# Reading the interface between a minibinder and SpoVG

The starting design was a 69-residue minibinder with three helices, set against the bacterial putative septation protein SpoVG.

Target sequence: MQITDVRIKLLNIDNRLKAIASVTFDDEIVIHDIKVIEGEEGLFLAMPSRKVGNDRYRDIAHPISSPAREKIETAVINKYNEEFEKQSSVETEPVTEENMETAENENE

Starting binder sequence: DIAEFIYFIVKYALYRRGIYNYSDELVDELTRRALEAVRRRGLESDSAIFDFVWRFLRRALREYLRRNQ

This is the structural model for those sequences.
């Protein structure tokens, strides 16, 4: 199983939900709605889930081993940090309107 | 939704300990117990909820592992 694409949608920085990710495996299947969440010891992932009862949830897709979980986490968190750093680099001079024409103008 | 957020924390706590053969009943029980405890304390912020639930689960999972070893 190889991760062949990771897409990140950055969200509001004031939210513990930092991003939504989509991960493509072997160029054959994509899992959407993977959540990047701020935890006490750093970022963690929540797999897509559905509600199955009163206060009860089930993952729609999830890793079933530590190596699989770590592969997905590493790929998603690395891509998140990469996209976050791109956003931060663009904001190094946020006081000038000419420098704000880049990624910062995308939906806040 | 507080219940969904707590569910995510439960799943993370299990994965952090390398537990993948958990039952659905365990997940439901931990989520329910944590949710009730959060509500009794009147916790409303995501930060307060995460901190409390994380400590709660650390103790609960340590106990669970001891009893199932």
């Amino acid at each position: 199983m190889q991760i062949t694409d990771v897409r990140i949608k950055l969200l509001n920085i004031d939210n513990r939900l930092k991003a939504i990710a989509s991960v493509t495996f072997d160029d054959e299947i994509v899992i959407h709605d993977i959540k990047v969440i701020e935890g006490e010891e750093g970022l963690f992932l929540a797999m897509p889930s559905r509600k199955v009862g009163n206060d009860r949830y089930r993952d729609i897709a999830h890793p079933i081993s530590s190596p699989a979980r770590e592969k997905i986490e590493t790929a998603v968190i690395n891509k998140y940090n990469e996209e976050f750093e791109k956003q931060s680099s663009v904001e190094t001079e946020p006081v000038t309107e000419e420098n704000m024409e880049t990624a910062e103008n995308e939906n806040e | 939704d507080i219940a969904e957020f707590i569910y995510f924390i439960v799943k993370y706590a299990l994965y952090r300990r390398g537990i993948y053969n958990y039952s659905d009943e365990l997940v439901d029980e931990l989520t329910r117990r944590a949710l009730e405890a959060v509500r009794r304390r009147g916790l409303e912020s995501d930060s307060a909820i995460f901190d409390f639930v994380w400590r709660f689960l650390r103790r609960a999972l340590r106990e669970y592992l001891r009893r199932n070893q």

Helix 1 lay across the target's strands, with binder Tyr7 against target Tyr57 and Arg58, and binder Phe8 against target Lys35, Ile37 and Ala46. Helix 2 presented aspartates to target Arg56 and Arg58, while helix 3 met the loops around target Arg16 and Glu40. Nothing was measured, as every structure and outcome here came from computational prediction. Residues below belong to the binder unless labelled as the target's.

## Helix 1 and the target's strands

The design p.Phe8Ile/p.Tyr12Glu/p.Asp46Trp was favored over the start by the calculation. Ile8 kept the contacts with target Ile37 and Ala46 but exchanged target Lys35 for Phe44, a more hydrophobic neighbour. Glu12 still rested on target Phe44 and added a salt bridge to target Arg69, despite the like charge of target Glu73 nearby. In helix 3, Trp46 left target Arg16 for Asn15. No single mutation could be credited, and all three were carried forward in the current lead.

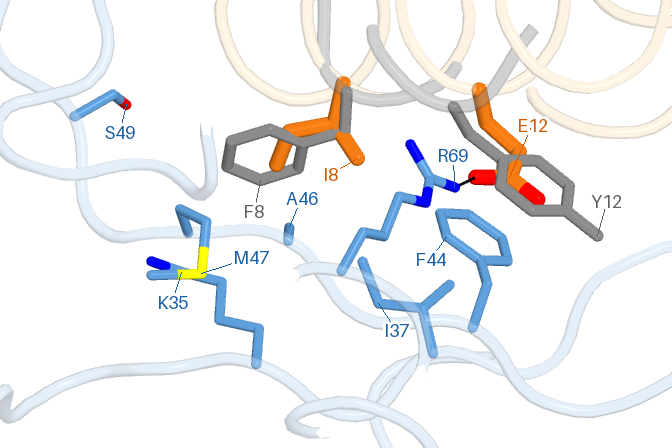
The p.Phe8Ile/p.Tyr12Glu sites with target Ile37, Phe44, Ala46 and Arg69, showing old side chains in gray, new ones in orange and target residues in blue. Here and below, any dashes link polar atoms that lie close in one sampled model; some don't hold up in repeat predictions, and the text doesn't count them.

Next, p.Ile8Met/p.Trp54Asn was predicted to be harmful. Met8 touched target Lys35 and Ala46 but gave up target Ile37 and Phe44, and Asn54 lost the tryptophan's contact with target Glu40. Branched isoleucine may fit this hydrophobic patch better than flexible methionine, although either mutation could have been responsible.

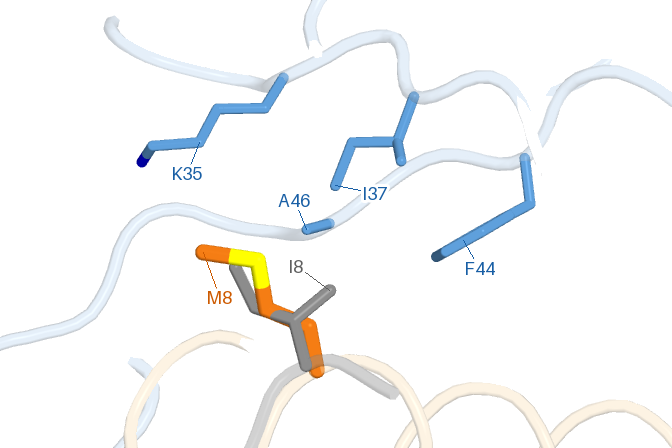
The p.Ile8Met mutation beside target Lys35, Ile37, Phe44 and Ala46.

The pair p.Glu4Asn/p.Tyr20Glu was superior by the score and became the current lead. Like the glutamate before it, Asn4 hydrogen-bonded to target Ser49 and lay against target Tyr57. Loop position 20 only grazed target Ser66, both before and after. These contacts did not explain the gain.

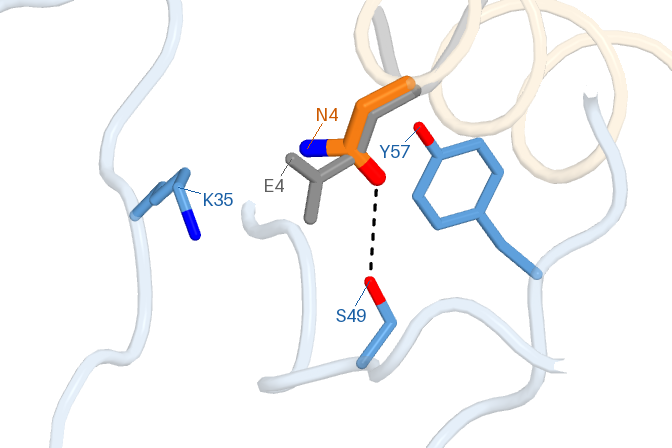
The p.Glu4Asn mutation near target Lys35, Ser49 and Tyr57.

## Around the target's arginines

In helix 3, p.Ser47Asn was predicted to be harmless, with no clear benefit. A faint contact with target Arg16 became a hydrogen bond, but the mutation was not kept. An exposed hydrogen bond often adds little, because it replaces bonds to water.

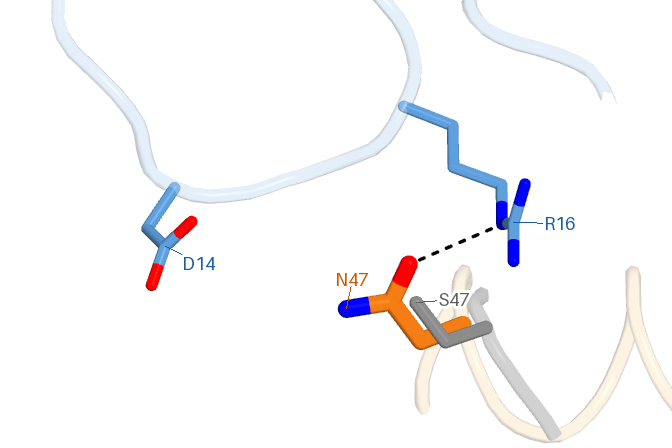
The p.Ser47Asn mutation with target Asp14 and Arg16.

The helix 1 design p.Ala3Gly/p.Tyr15Leu was disfavored by the calculation. Gly3 lost the alanine's contact with target Asp55. Leu15 still leaned on target Arg69, but the salt bridge from Glu12 to that arginine disappeared. Either loss may have mattered, as may glycine's tendency to loosen a helix.

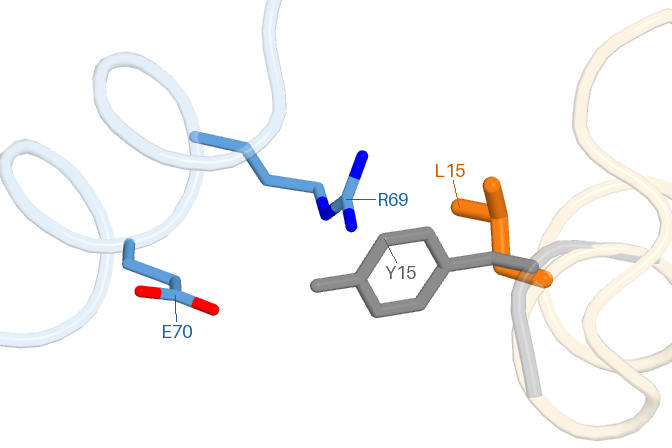
The p.Tyr15Leu mutation facing target Arg69 and Glu70.

With p.Arg16Lys/p.Asp28Gln, binding was predicted to diminish sharply. Binder Arg16 in helix 1 had formed a salt bridge with target Glu41, which lysine hardly reached. In helix 2, Gln28 stayed against target Arg56 and bonded to the backbone of target Tyr57, but lost the aspartate's salt bridges to target Arg56 and Arg58. New salt bridges from Asp24 and Arg39 apparently did not compensate.

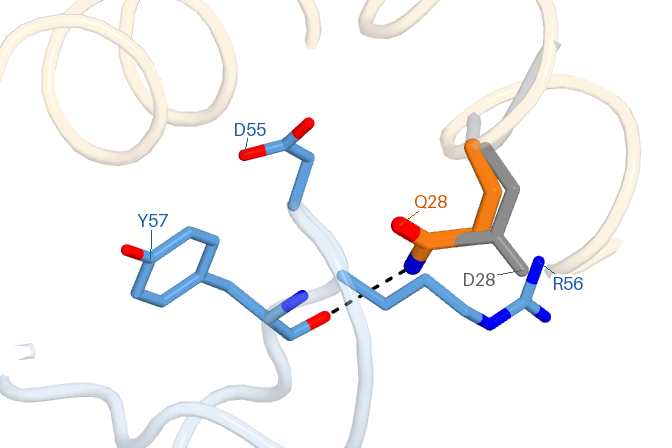
The p.Asp28Gln mutation near target Asp55, Arg56 and Tyr57, with the old binder laid onto the new pose.

The design p.Tyr7Gly/p.Tyr15Ser was far inferior to the current lead by the score. Tyr7 had lain against target Tyr57 and Arg58 while hydrogen-bonding to both the backbone and side chain of target Asp59. Glycine made no lasting contact. Ser15 only brushed target Arg69, and Glu12 again lost its salt bridge. Removing both rings probably stripped away much of the helix's contact surface.

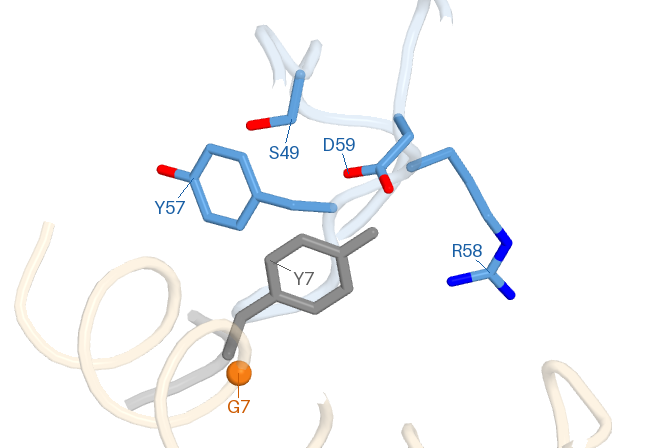
The p.Tyr7Gly mutation opposite target Tyr57, Arg58 and Asp59.

## Helix 3 and the start of helix 1

On its own, p.Phe50Trp was predicted to be harmful. Tryptophan kept the phenylalanine's contacts with target Arg16, Gly39, Glu40 and Phe44, and even added a hydrogen bond to target Glu40. The contacts therefore did not account for the decline, though the larger ring may have fitted less comfortably.

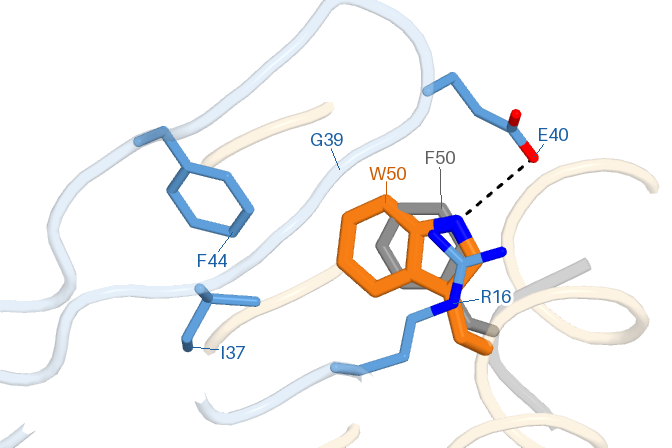
The p.Phe50Trp mutation among target Arg16, Gly39, Glu40 and Phe44.

The combination p.Asn4Gln/p.Tyr7Arg/p.Leu57Ala was strongly disfavored by the calculation. Gln4 kept the asparagine's partners. Arg7 formed a salt bridge with target Asp59 and bonded to the backbone of target Tyr57, but lost the tyrosine's bond to the backbone of target Asp59 and put a positive charge beside target Arg58. Binder position 57 had no stable target contact in either form, so any cost there may have arisen within the binder's own fold.

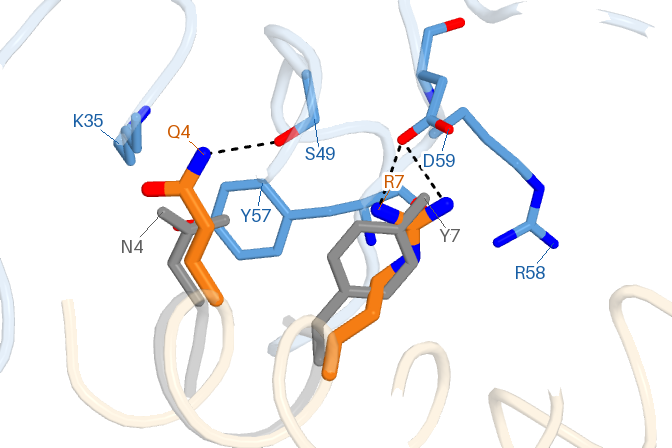
The p.Asn4Gln/p.Tyr7Arg sites with target Ser49, Tyr57, Arg58 and Asp59.

The single mutation p.Trp46Ser was predicted to boost binding, and this design became the current lead. Tryptophan had rested on target Asn15. Serine instead hydrogen-bonded to target Asp14 and to the backbone of target Arg16, nestling against that arginine, while Phe5 gained contact with target Ile37. A small hydroxyl-bearing side chain, able to donate a hydrogen bond to aspartate, seemed to suit this polar loop.

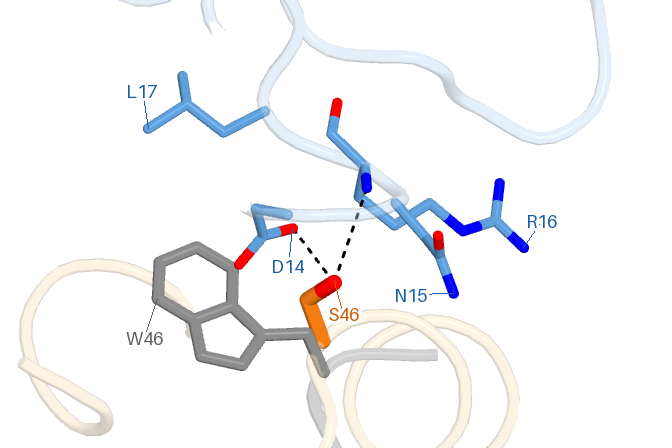
The p.Trp46Ser mutation beside target Asp14, Asn15, Arg16 and Leu17.

Back in helix 1, p.Ala3Met/p.Lys11Tyr was predicted to be very harmful. Met3 kept the contact with target Asp55 and also reached target Tyr57, but Tyr11 offered nothing steady in place of the lysine's salt bridge to target Asp59. Losing that charge pair was a plausible cause, although Phe5, Leu35 and Ser46 also lost contacts and the methionine was never tested alone.

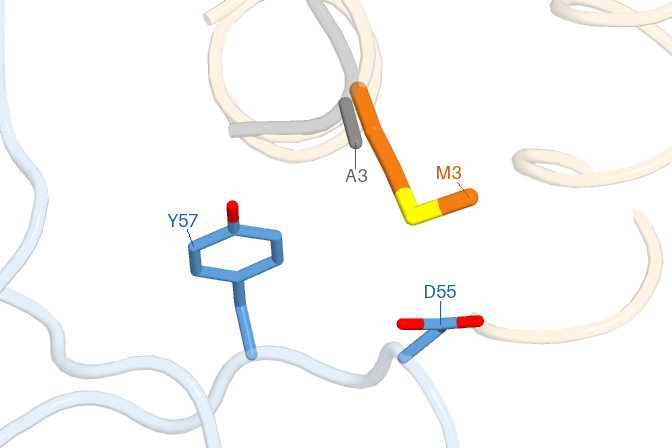
The p.Ala3Met mutation with target Asp55 and Tyr57.

For p.Asp51Gln in helix 3, the calculation was about neutral, so the current lead stood. The salt bridge to target Arg16 gave way to glancing contacts with target Arg16 and Glu40. Ser46 lost its bond to that arginine's backbone, while Ser47 gained a hydrogen bond to the same residue, perhaps offsetting the losses.

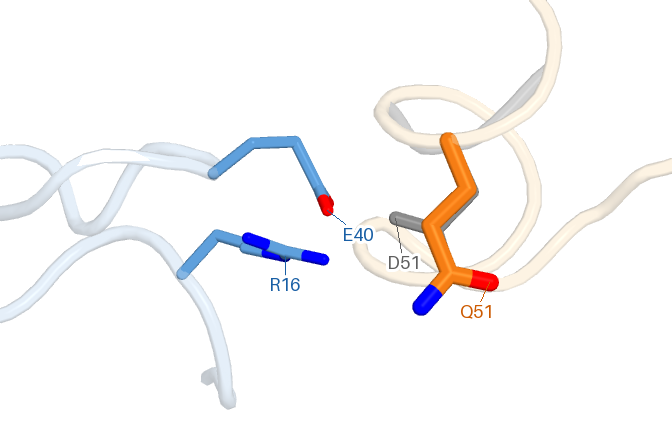
The p.Asp51Gln mutation near target Arg16 and Glu40.

## The target's Tyr57 strand and Arg16 loop

The design p.Asn4Gln/p.Tyr7Arg/p.Glu12Arg was inferior by the score. Gln4 preserved the existing contacts, and Arg7 again paired with target Asp59 while sitting near the like charge of target Arg58. Arg12 remained on target Phe44 but could not replace the glutamate's salt bridge to target Arg69, consistent with a preference for an acid at this position.

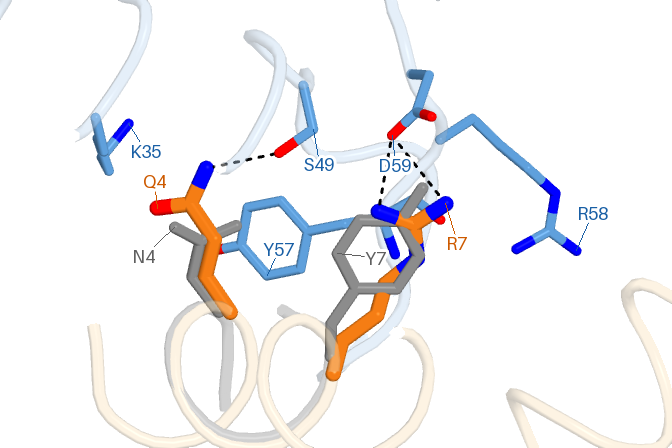
The p.Asn4Gln/p.Tyr7Arg mutations facing target Ser49, Tyr57, Arg58 and Asp59.

A related design, p.Asn4Gln/p.Tyr7Arg/p.Ser46Glu, was predicted to diminish binding. Gln4 and Arg7 behaved as before. Glu46 touched target Asn15 and bonded to the backbones of target Arg16 and Leu17, but lacked serine's bond to target Asp14. Every design carrying Gln4 and Arg7 had fallen behind, which cast suspicion on the pair without isolating either mutation.

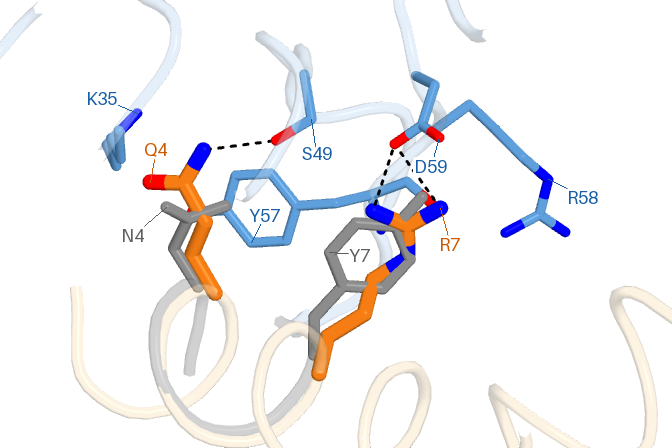
The p.Asn4Gln/p.Tyr7Arg sites alongside target Lys35, Ser49 and Tyr57 to Asp59.

The combination p.Glu12Tyr/p.Asp28Pro/p.Ser46Gln was disfavored by the calculation. Tyr12 and Pro28 still touched target Phe44 and Arg56, respectively, but the salt bridges from these positions to target Arg69 and Arg58 were gone. Gln46 bonded to the target loop's backbone while missing target Asp14. Proline, which lacks a backbone amide hydrogen, may also have disturbed helix 2.

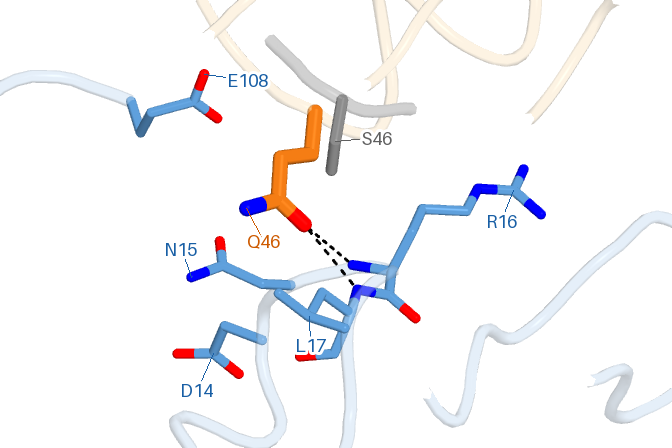
The p.Ser46Gln mutation near target Asp14, Asn15, Arg16 and Leu17.

The pair p.Asn4Phe/p.Ser46Asp was predicted to be harmful. Phe4 lay against target Lys35 and Tyr57 but could not hydrogen-bond to target Ser49. Asp46 lost serine's hydrogen bonds and merely skimmed target Asn15 and Arg16, possibly because target Asp14 repelled it.

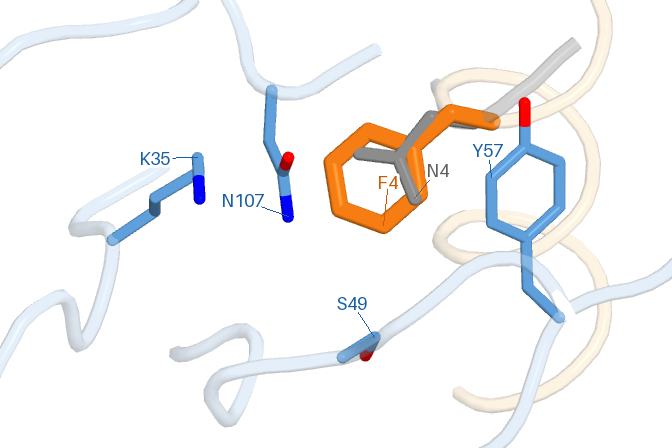
The p.Asn4Phe mutation beside target Lys35, Ser49 and Tyr57.

## The interface as a whole

The best design overall carried p.Glu4Asn/p.Phe8Ile/p.Tyr12Glu/p.Tyr20Glu/p.Asp46Ser. It was far superior to the start by the score, and its interface was predicted with confidence.

Final binder sequence: DIANFIYIIVKEALYRRGIENYSDELVDELTRRALEAVRRRGLESSSAIFDFVWRFLRRALREYLRRNQ

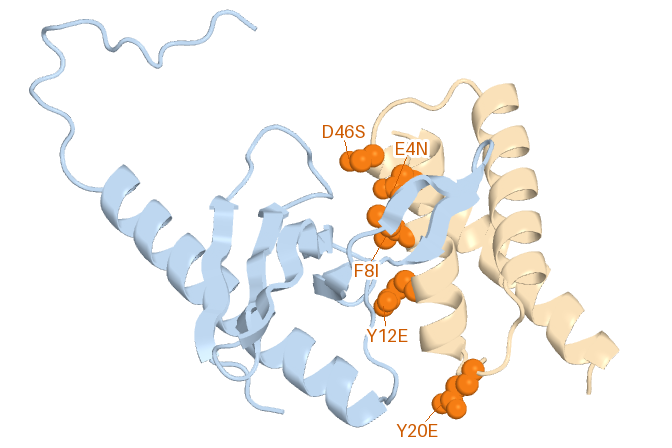
The whole final complex, with the target in pale blue, the binder in pale orange and side chains that differ from the start as orange spheres.

The predictions favored a helix 1 that combined hydrophobic fit with matched charges: Ile8 on target Ile37, Phe44 and Ala46, Tyr7 along target Tyr57 to Asp59, Lys11 opposite target Asp59, and Glu12 with Tyr15 at target Arg69. The preferred designs also had a polar residue at position 4 for target Ser49 and kept the helix 2 aspartates facing target Arg58. Mutations in these regions came in groups, so individual contributions remained inferences. The cleanest evidence came from helix 3, where serine was favored over tryptophan at position 46, and phenylalanine over tryptophan at position 50.

The predictions argued against designs that replaced helix 1 contacts with glycine, put proline in helix 2, placed a positive charge beside target Arg58, or removed the charge pairs at positions 11, 12 and 28. They favored side chains whose size and charge suited their surroundings, and an extra hydrogen bond alone was not enough.